User: The target is the bacterial phosphocarrier protein HPr: MVETTVTVRHEVGLHARPAAIFVKTAQGFDSSITLTNLTRGSDPVDAKSIIAVFKIAIAKDHEVRIQADGPDEEAALQSLKGLIESNFGE
The starting nanobody is: QVQLVESGGGLVQAGGSLRLSCAASGITLSELVVAWYRQDPGKQRALVARIFPLDLTDYDDSVKGRFTISRDNAKNTVHLQMNSLKPEDTAVYYCNALDDFRDVEYWGQGTQVTVSS

A model of the two together, with the target as the first chain:
Amino acid sequence: MVETTVTVRHEVGLHARPAAIFVKTAQGFDSSITLTNLTRGSDPVDAKSIIAVFKIAIAKDHEVRIQADGPDEEAALQSLKGLIESNFGE
Amino acid sequence: QVQLVESGGGLVQAGGSLRLSCAASGITLSELVVAWYRQDPGKQRALVARIFPLDLTDYDDSVKGRFTISRDNAKNTVHLQMNSLKPEDTAVYYCNALDDFRDVEYWGQGTQVTVSS
């Protein structure tokens, strides 16, 4: 299991298109992946569920934890962290 | 001025189909979370189906396999295809759009769906 903390800088946070990109990317990995909104103090949720990610209400400048556990956990973590750090390619 | 306009409701026999449409003006739906809700007399509005950007979807368990939500970005429209309709599906159906930039929800006027036995 690997994990990292990263800050979401997108104007709408992790909602709308950014959330959809994040979730679709997570669904491409075999590992179990969880996302936690550290700023709001959420429980970890399934990063492959758009509903779950939507519900933890990640806004601009919120700090989040990504955890990945599985055969491709390092690739999953780096890909998702990179999405957030690159502001979803925007 | 933002406006959501539902259409496609009506009277249909059980087992039949209807296709609801939600057309938007003053706002672009392609980047928003758009949903269909239903309201029974004397009850709160309940989620039926929801579509997220990149066509991720969510359905109430009671409509899975019968209803399909879809988005037509060229026409700025969201649809609800309702198949295998039951008398229990009778309700007013509302279109809802969530604008995260403004932290605002928009609602349509509603369209009546009536399923007769």
How does it sit on the target?

Reply: All structures and binding effects here come from computation, not from experiment. Numbering runs sequentially along each chain rather than following an antibody scheme.

CDR2 lies across a helical surface of HPr. Its F52 rests on target I50 and F54, P53 on A16 and R17, L54 on A20, I21 and K24, L56 on A20, V23, K24 and I50, and D58 on I51. In CDR1, E31 forms a salt bridge with target R17. In CDR3, L98 meets target F54, D100 meets H15, and F101 meets E11 and V12.

This design is the first reference, and any mutant predicted to improve on the reference replaces it. Substitutions are always in the nanobody.

User: What does F52W+P53L do?

Reply: Predicted binding is essentially unchanged, so the reference stays. W52 covers target I50 and F54 just as phenylalanine does, while L53 keeps target R17 but loses A16. The two substitutions may be neutral or may offset each other.

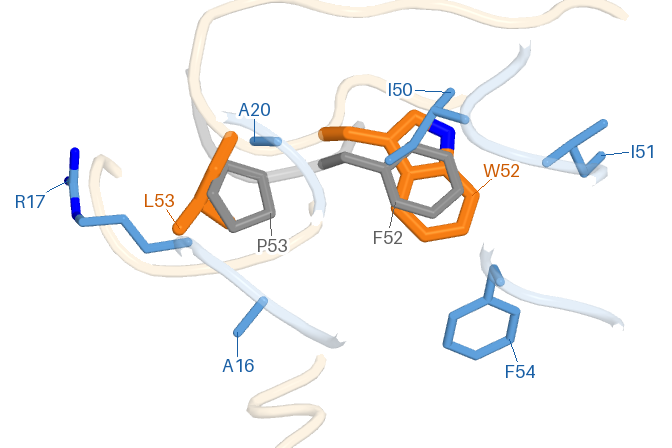
F52W+P53L near target A16, R17, I50 and F54, with old side chains gray, new ones orange and target residues blue. Throughout, dashed lines are the polar contacts of just the one model drawn; the text follows the consensus of the predictions, so the two can differ.

User: And E31R+F101D?

Reply: This mutant is predicted to bind worse. The salt bridge to target R17 gives way to two positive charges close together. D101 only grazes target V12, whereas phenylalanine lies against both E11 and V12. Repulsion and lost packing could each contribute.

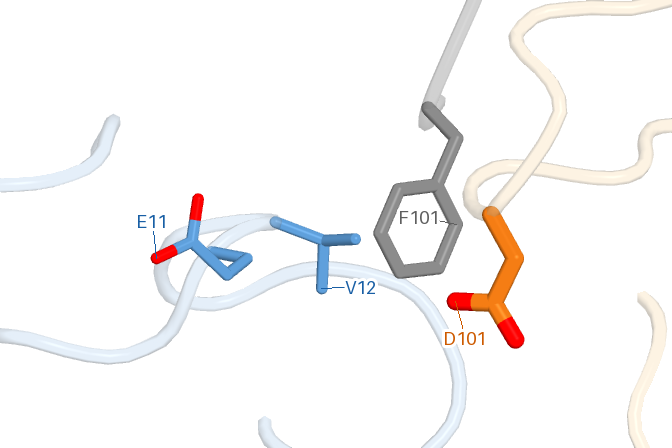
F101D beside target E11 and V12.

User: What about V33M+L56W?

Reply: The modelled interaction gets much weaker, with no reliable placement of the nanobody. In the reference, V33 just brushes target F54, while L56 nestles among four target residues. Tryptophan may be too bulky there, though methionine's part is unknown.

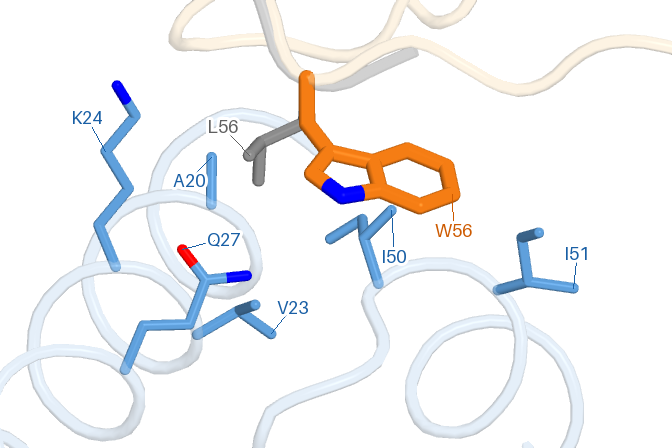
L56W laid onto the reference pose, near target A20, V23, K24 and I50.

User: How does F52V+L56T fare?

Reply: It is predicted to bind far more weakly, and its position on HPr is uncertain. Both substitutions shrink side chains that touch target I50, plausibly leaving that hydrophobic surface poorly covered.

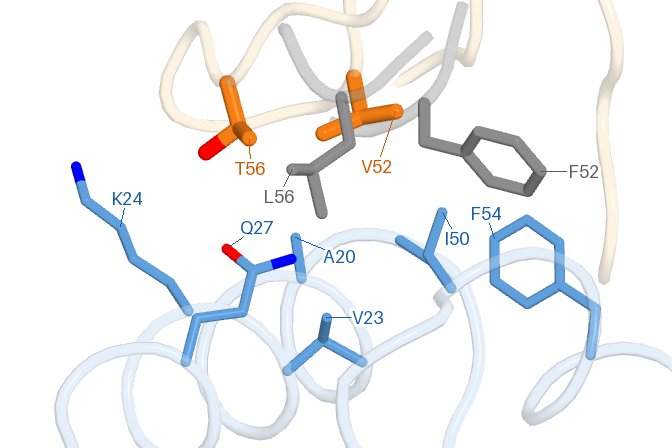
F52V+L56T with target A20, V23, I50 and F54.

User: And P53Y+L56S?

Reply: The pair is predicted to weaken binding greatly, leaving no trustworthy pose to inspect. Tyrosine puts a large ring where proline meets target A16 and R17, and small, polar serine probably cannot replace leucine's nonpolar contacts.

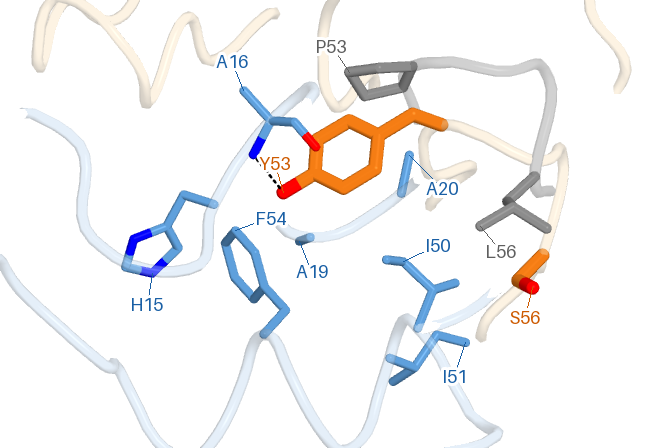
P53Y+L56S with target A16, A20 and I50.

User: What happens with V33I+F101R?

Reply: Binding is predicted to strengthen, and this mutant becomes the reference. Isoleucine, one carbon larger than valine, turns a marginal touch on target F54 into contact with both F54 and A16. R101 still meets target V12 and, while giving up E11, forms a salt bridge with E90. Either gain could explain the result.

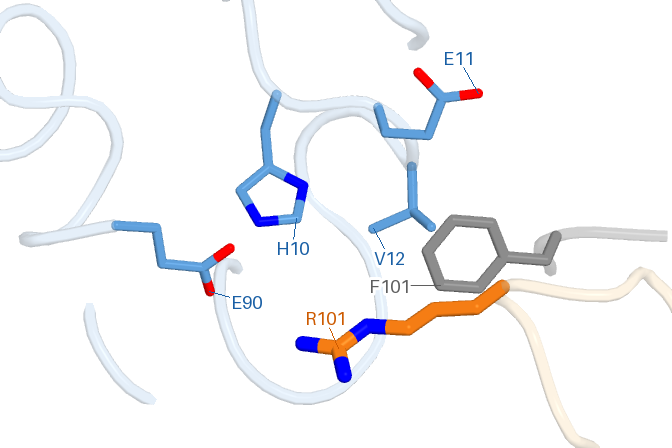
F101R among target H10, E11, V12 and E90.

User: What does L56Y+R101A do?

Reply: It is predicted to bind much worse. Y56 keeps target A20, V23 and I50 and hydrogen-bonds to Q27 and the K24 backbone. A101 still touches target V12 but cannot pair with E90, and the nanobody's E31 no longer packs against target R17. The new hydrogen bonds apparently do not make up for what is lost.

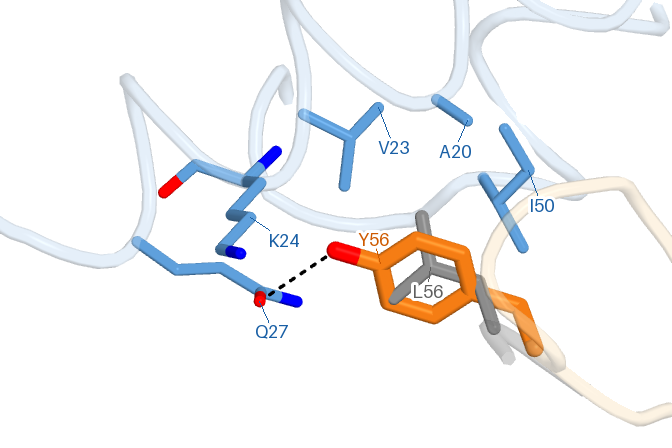
L56Y with target A20, V23, K24, Q27 and I50.

User: And L54D+L56Q?

Reply: Predicted binding weakens sharply, and no dependable pose emerges. The two leucines cover target A20, I21, V23, K24 and I50. Placing charged or polar groups on that largely nonpolar surface probably costs them their contact with water for little return.

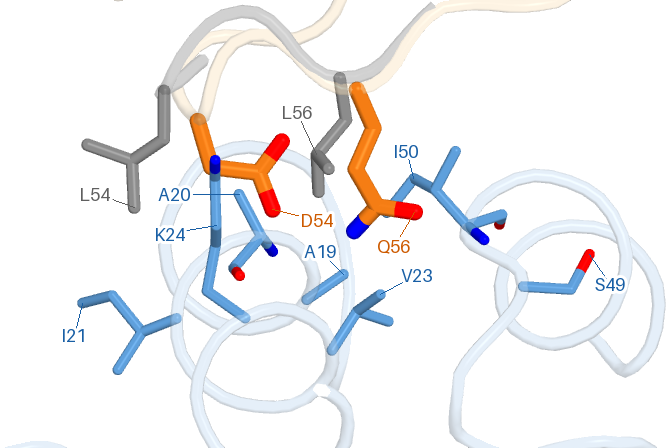
L54D+L56Q laid onto the reference pose, near target A20, I21, V23 and K24.

User: How about R50I+D100E?

Reply: The modelled interaction gets weaker. The nanobody's new isoleucine rests on target I51, which arginine only skims. E100 keeps aspartate's hydrogen bond and packing with target H15 and adds a hydrogen bond to the A16 backbone. Against these gains, the nanobody's E31 loses its packing on target R17. The contacts do not clearly explain the decline.

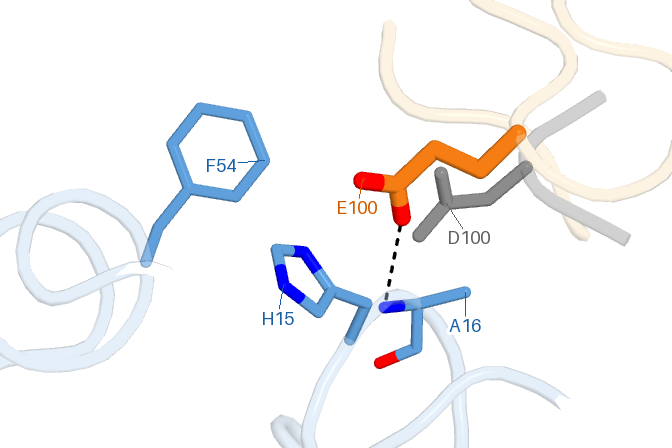
D100E beside target H15, A16 and F54.

User: What about L54M+L56F?

Reply: This mutant is predicted to bind far more weakly. M54 keeps leucine's partners, and F56 keeps its own while adding target Q27, but the whole nanobody shifts. That suggests hydrophobic character alone is not enough, and side-chain shape matters too.

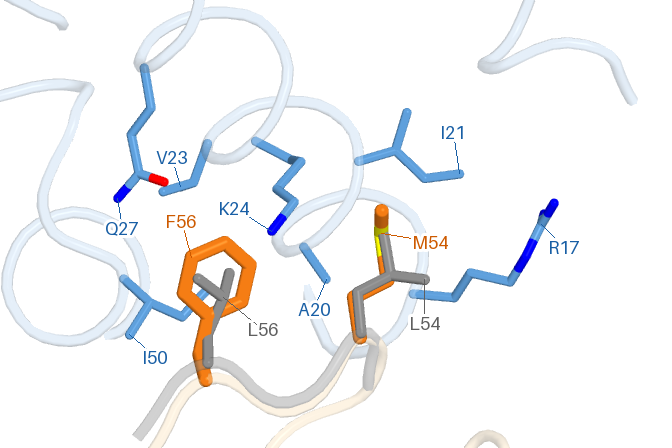
L54M+L56F with target A20, I21, V23, K24 and Q27.

User: And F52W+L98F?

Reply: It is predicted to bind more tightly and takes over as the reference. W52 reaches target I51 as well as I50 and F54, and the nanobody's D100 gains packing and a backbone hydrogen bond with target A16. Position 98 has no consistent target contact in either the outgoing reference or the mutant. The broader ring is a plausible contributor, but F52W brings no net gain alongside P53L, so F98 may help indirectly.

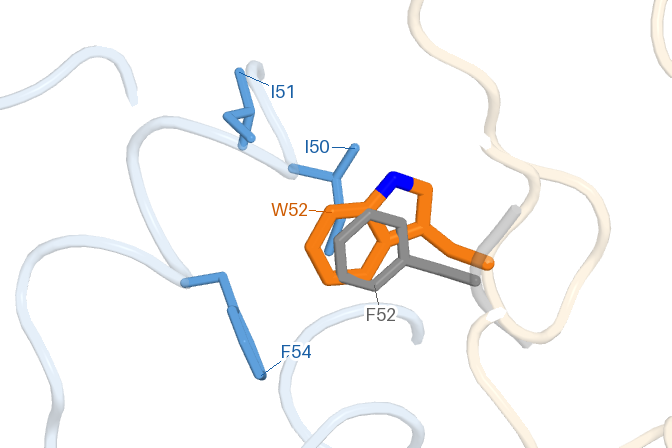
F52W against target I50, I51 and F54.

User: What does L54F+L56I do?

Reply: The pair is predicted to weaken binding substantially. Both new residues lose target K24, although the phenylalanine picks up R17, and the nanobody's W52 loses target I51. Even leucine's isomer, which branches closer to the backbone, may fit differently enough to disturb its neighbors.

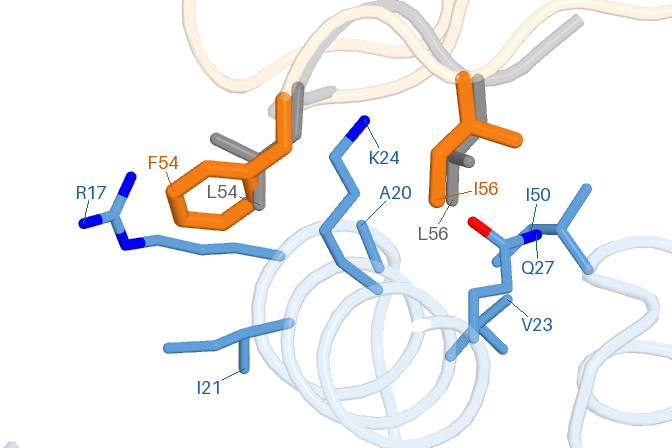
L54F+L56I with target R17, A20, I21, V23, K24 and I50.

User: How does R50E+D100N fare?

Reply: It is predicted to bind far worse, with no convincing pose. In the reference, the nanobody's R50 hardly reaches target I51, whereas D100 lies against H15, A16 and F54 and hydrogen-bonds to the A16 backbone. Asparagine keeps the size but drops the charge, which may weaken that bond. The charge reversal at 50 could also be responsible.

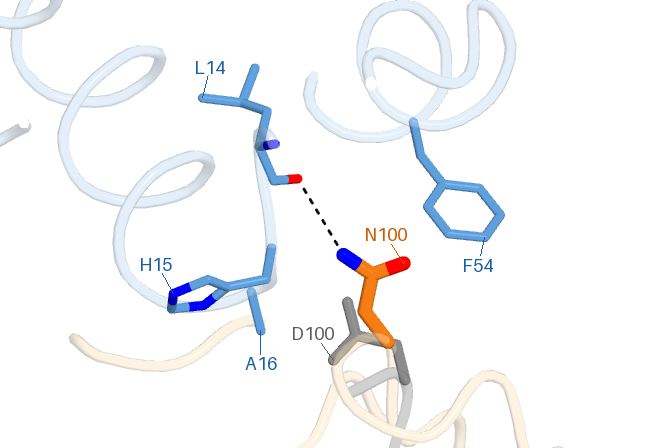
D100N beside target L14, H15, A16 and F54.

User: And E31Q+D100K?

Reply: The modelled interaction becomes much weaker, and the placement is unreliable. Glutamine cannot form E31's salt bridge with target R17, and lysine cannot accept a hydrogen bond from the target's A16 backbone. This region seems to prefer acidic partners.

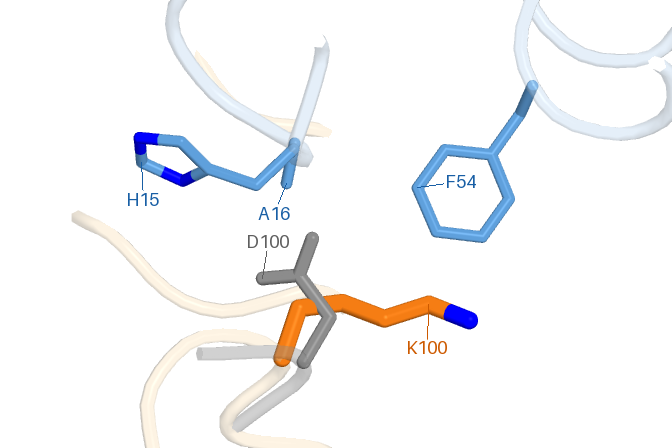
D100K laid onto the reference pose, near target H15, A16 and F54.

User: What about R50K+R101Y?

Reply: Binding is predicted to weaken. Lysine loses arginine's faint touch on target I51. R101, which in the current reference rests on target H15, gives way to a tyrosine on V12. These small contact changes leave the cause unclear.

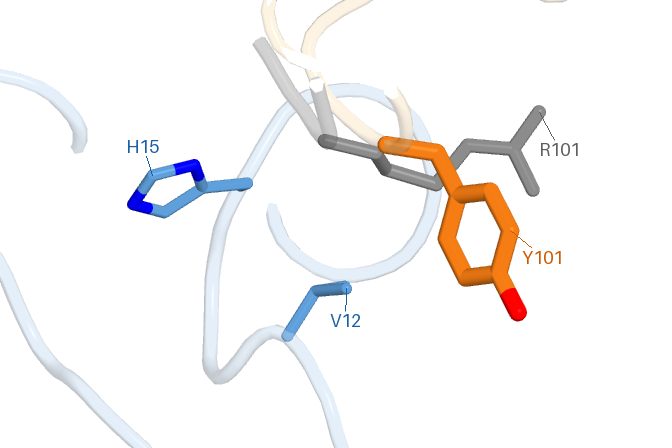
R101Y beside target V12 and H15.

User: What happens with E31L+I33K?

Reply: This mutant is predicted to bind much more weakly and has no well-defined pose. Leucine removes the salt bridge to target R17, while lysine brings a charge where isoleucine meets nonpolar target A16 and F54. Both look like chemical mismatches.

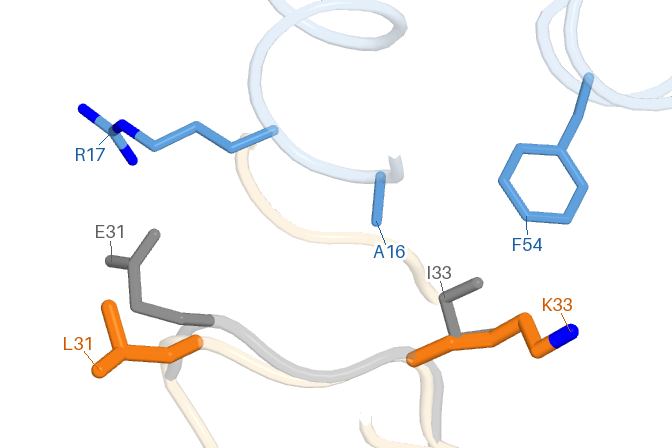
E31L+I33K laid onto the reference pose, near target A16, R17 and F54.

User: And P53Q+R102S?

Reply: It is predicted to bind better, making it the new reference. Q53 touches target A16 and R17, as proline does, and neither residue at 102 makes lasting target contact. The nanobody's R101 gains target A16, but I33 loses A16 and F54, and D100 stops packing against H15. The contacts offer no clear reason for the improvement.

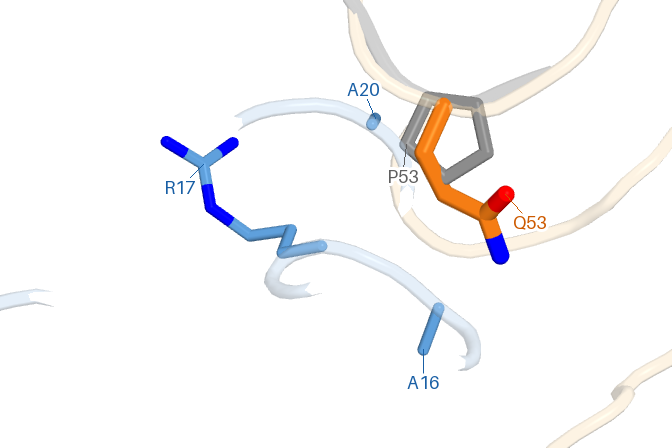
P53Q beside target A16, R17 and A20.

User: What does L32Y+W52F do?

Reply: The pair is predicted to weaken binding greatly. F52 keeps target I50 and I51 but loses F54, and position 32 has no stable target contact either way. The smaller ring may matter, but phenylalanine reaches target F54 in the starting design, so tyrosine could be altering how CDR1 and its neighbors sit.

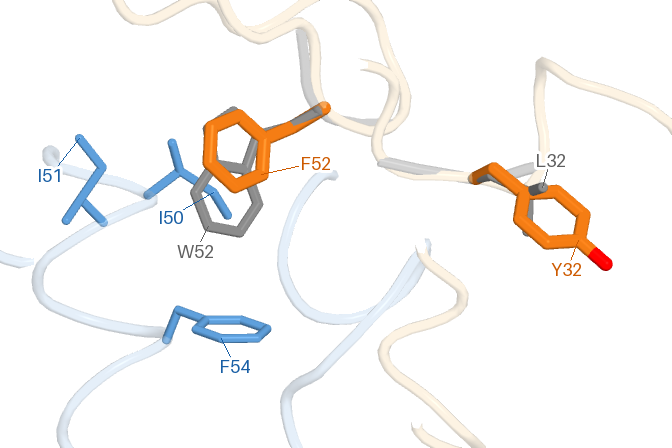
L32Y+W52F with target I50, I51 and F54.

User: Which design is best overall, and what does this target want?

Reply: The best carries V33I+F52W+P53Q+L98F+F101R+R102S: QVQLVESGGGLVQAGGSLRLSCAASGITLSELIVAWYRQDPGKQRALVARIWQLDLTDYDDSVKGRFTISRDNAKNTVHLQMNSLKPEDTAVYYCNAFDDRSDVEYWGQGTQVTVSS
It is predicted to bind far more tightly than the start, and its interface is modelled with confidence.

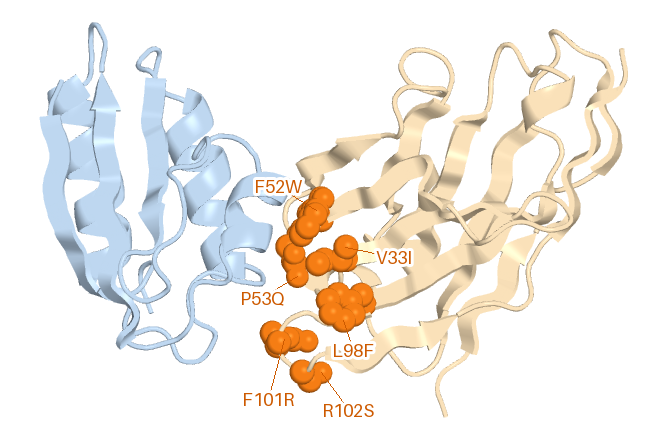
The final complex, with HPr pale blue, the nanobody pale orange and side chains that differ from the start as orange spheres.

The predictions favor a closely fitted, mostly hydrophobic CDR2. That means a broad aromatic ring, W52, over target I50, I51 and F54, and leucines at 54 and 56 across target A20, I21, V23, K24 and I50. The nanobody's L54 also makes a backbone hydrogen bond to target K24. Every mutant that replaces L56 is predicted to bind far worse, whether the replacement is larger, smaller, polar or isomeric. Alongside these, Q53 meets target A16 and R17, and D58 meets I51.

In CDR3, the predictions favor a short acid, D100, hydrogen-bonding to the target's A16 backbone, and the long side chain of R101 along target V12 and A16. R101's earlier salt bridge with target E90 does not persist. They also favor keeping E31 and R50, although neither is among the final design's main contacts.

What they disfavor is reshaping the two leucines or making them polar, removing the acids at 31 and 100, and placing positive charge near target R17 or A16 from positions 31, 33 or 100. Because every mutant carries two substitutions, each preference at a single position remains an inference.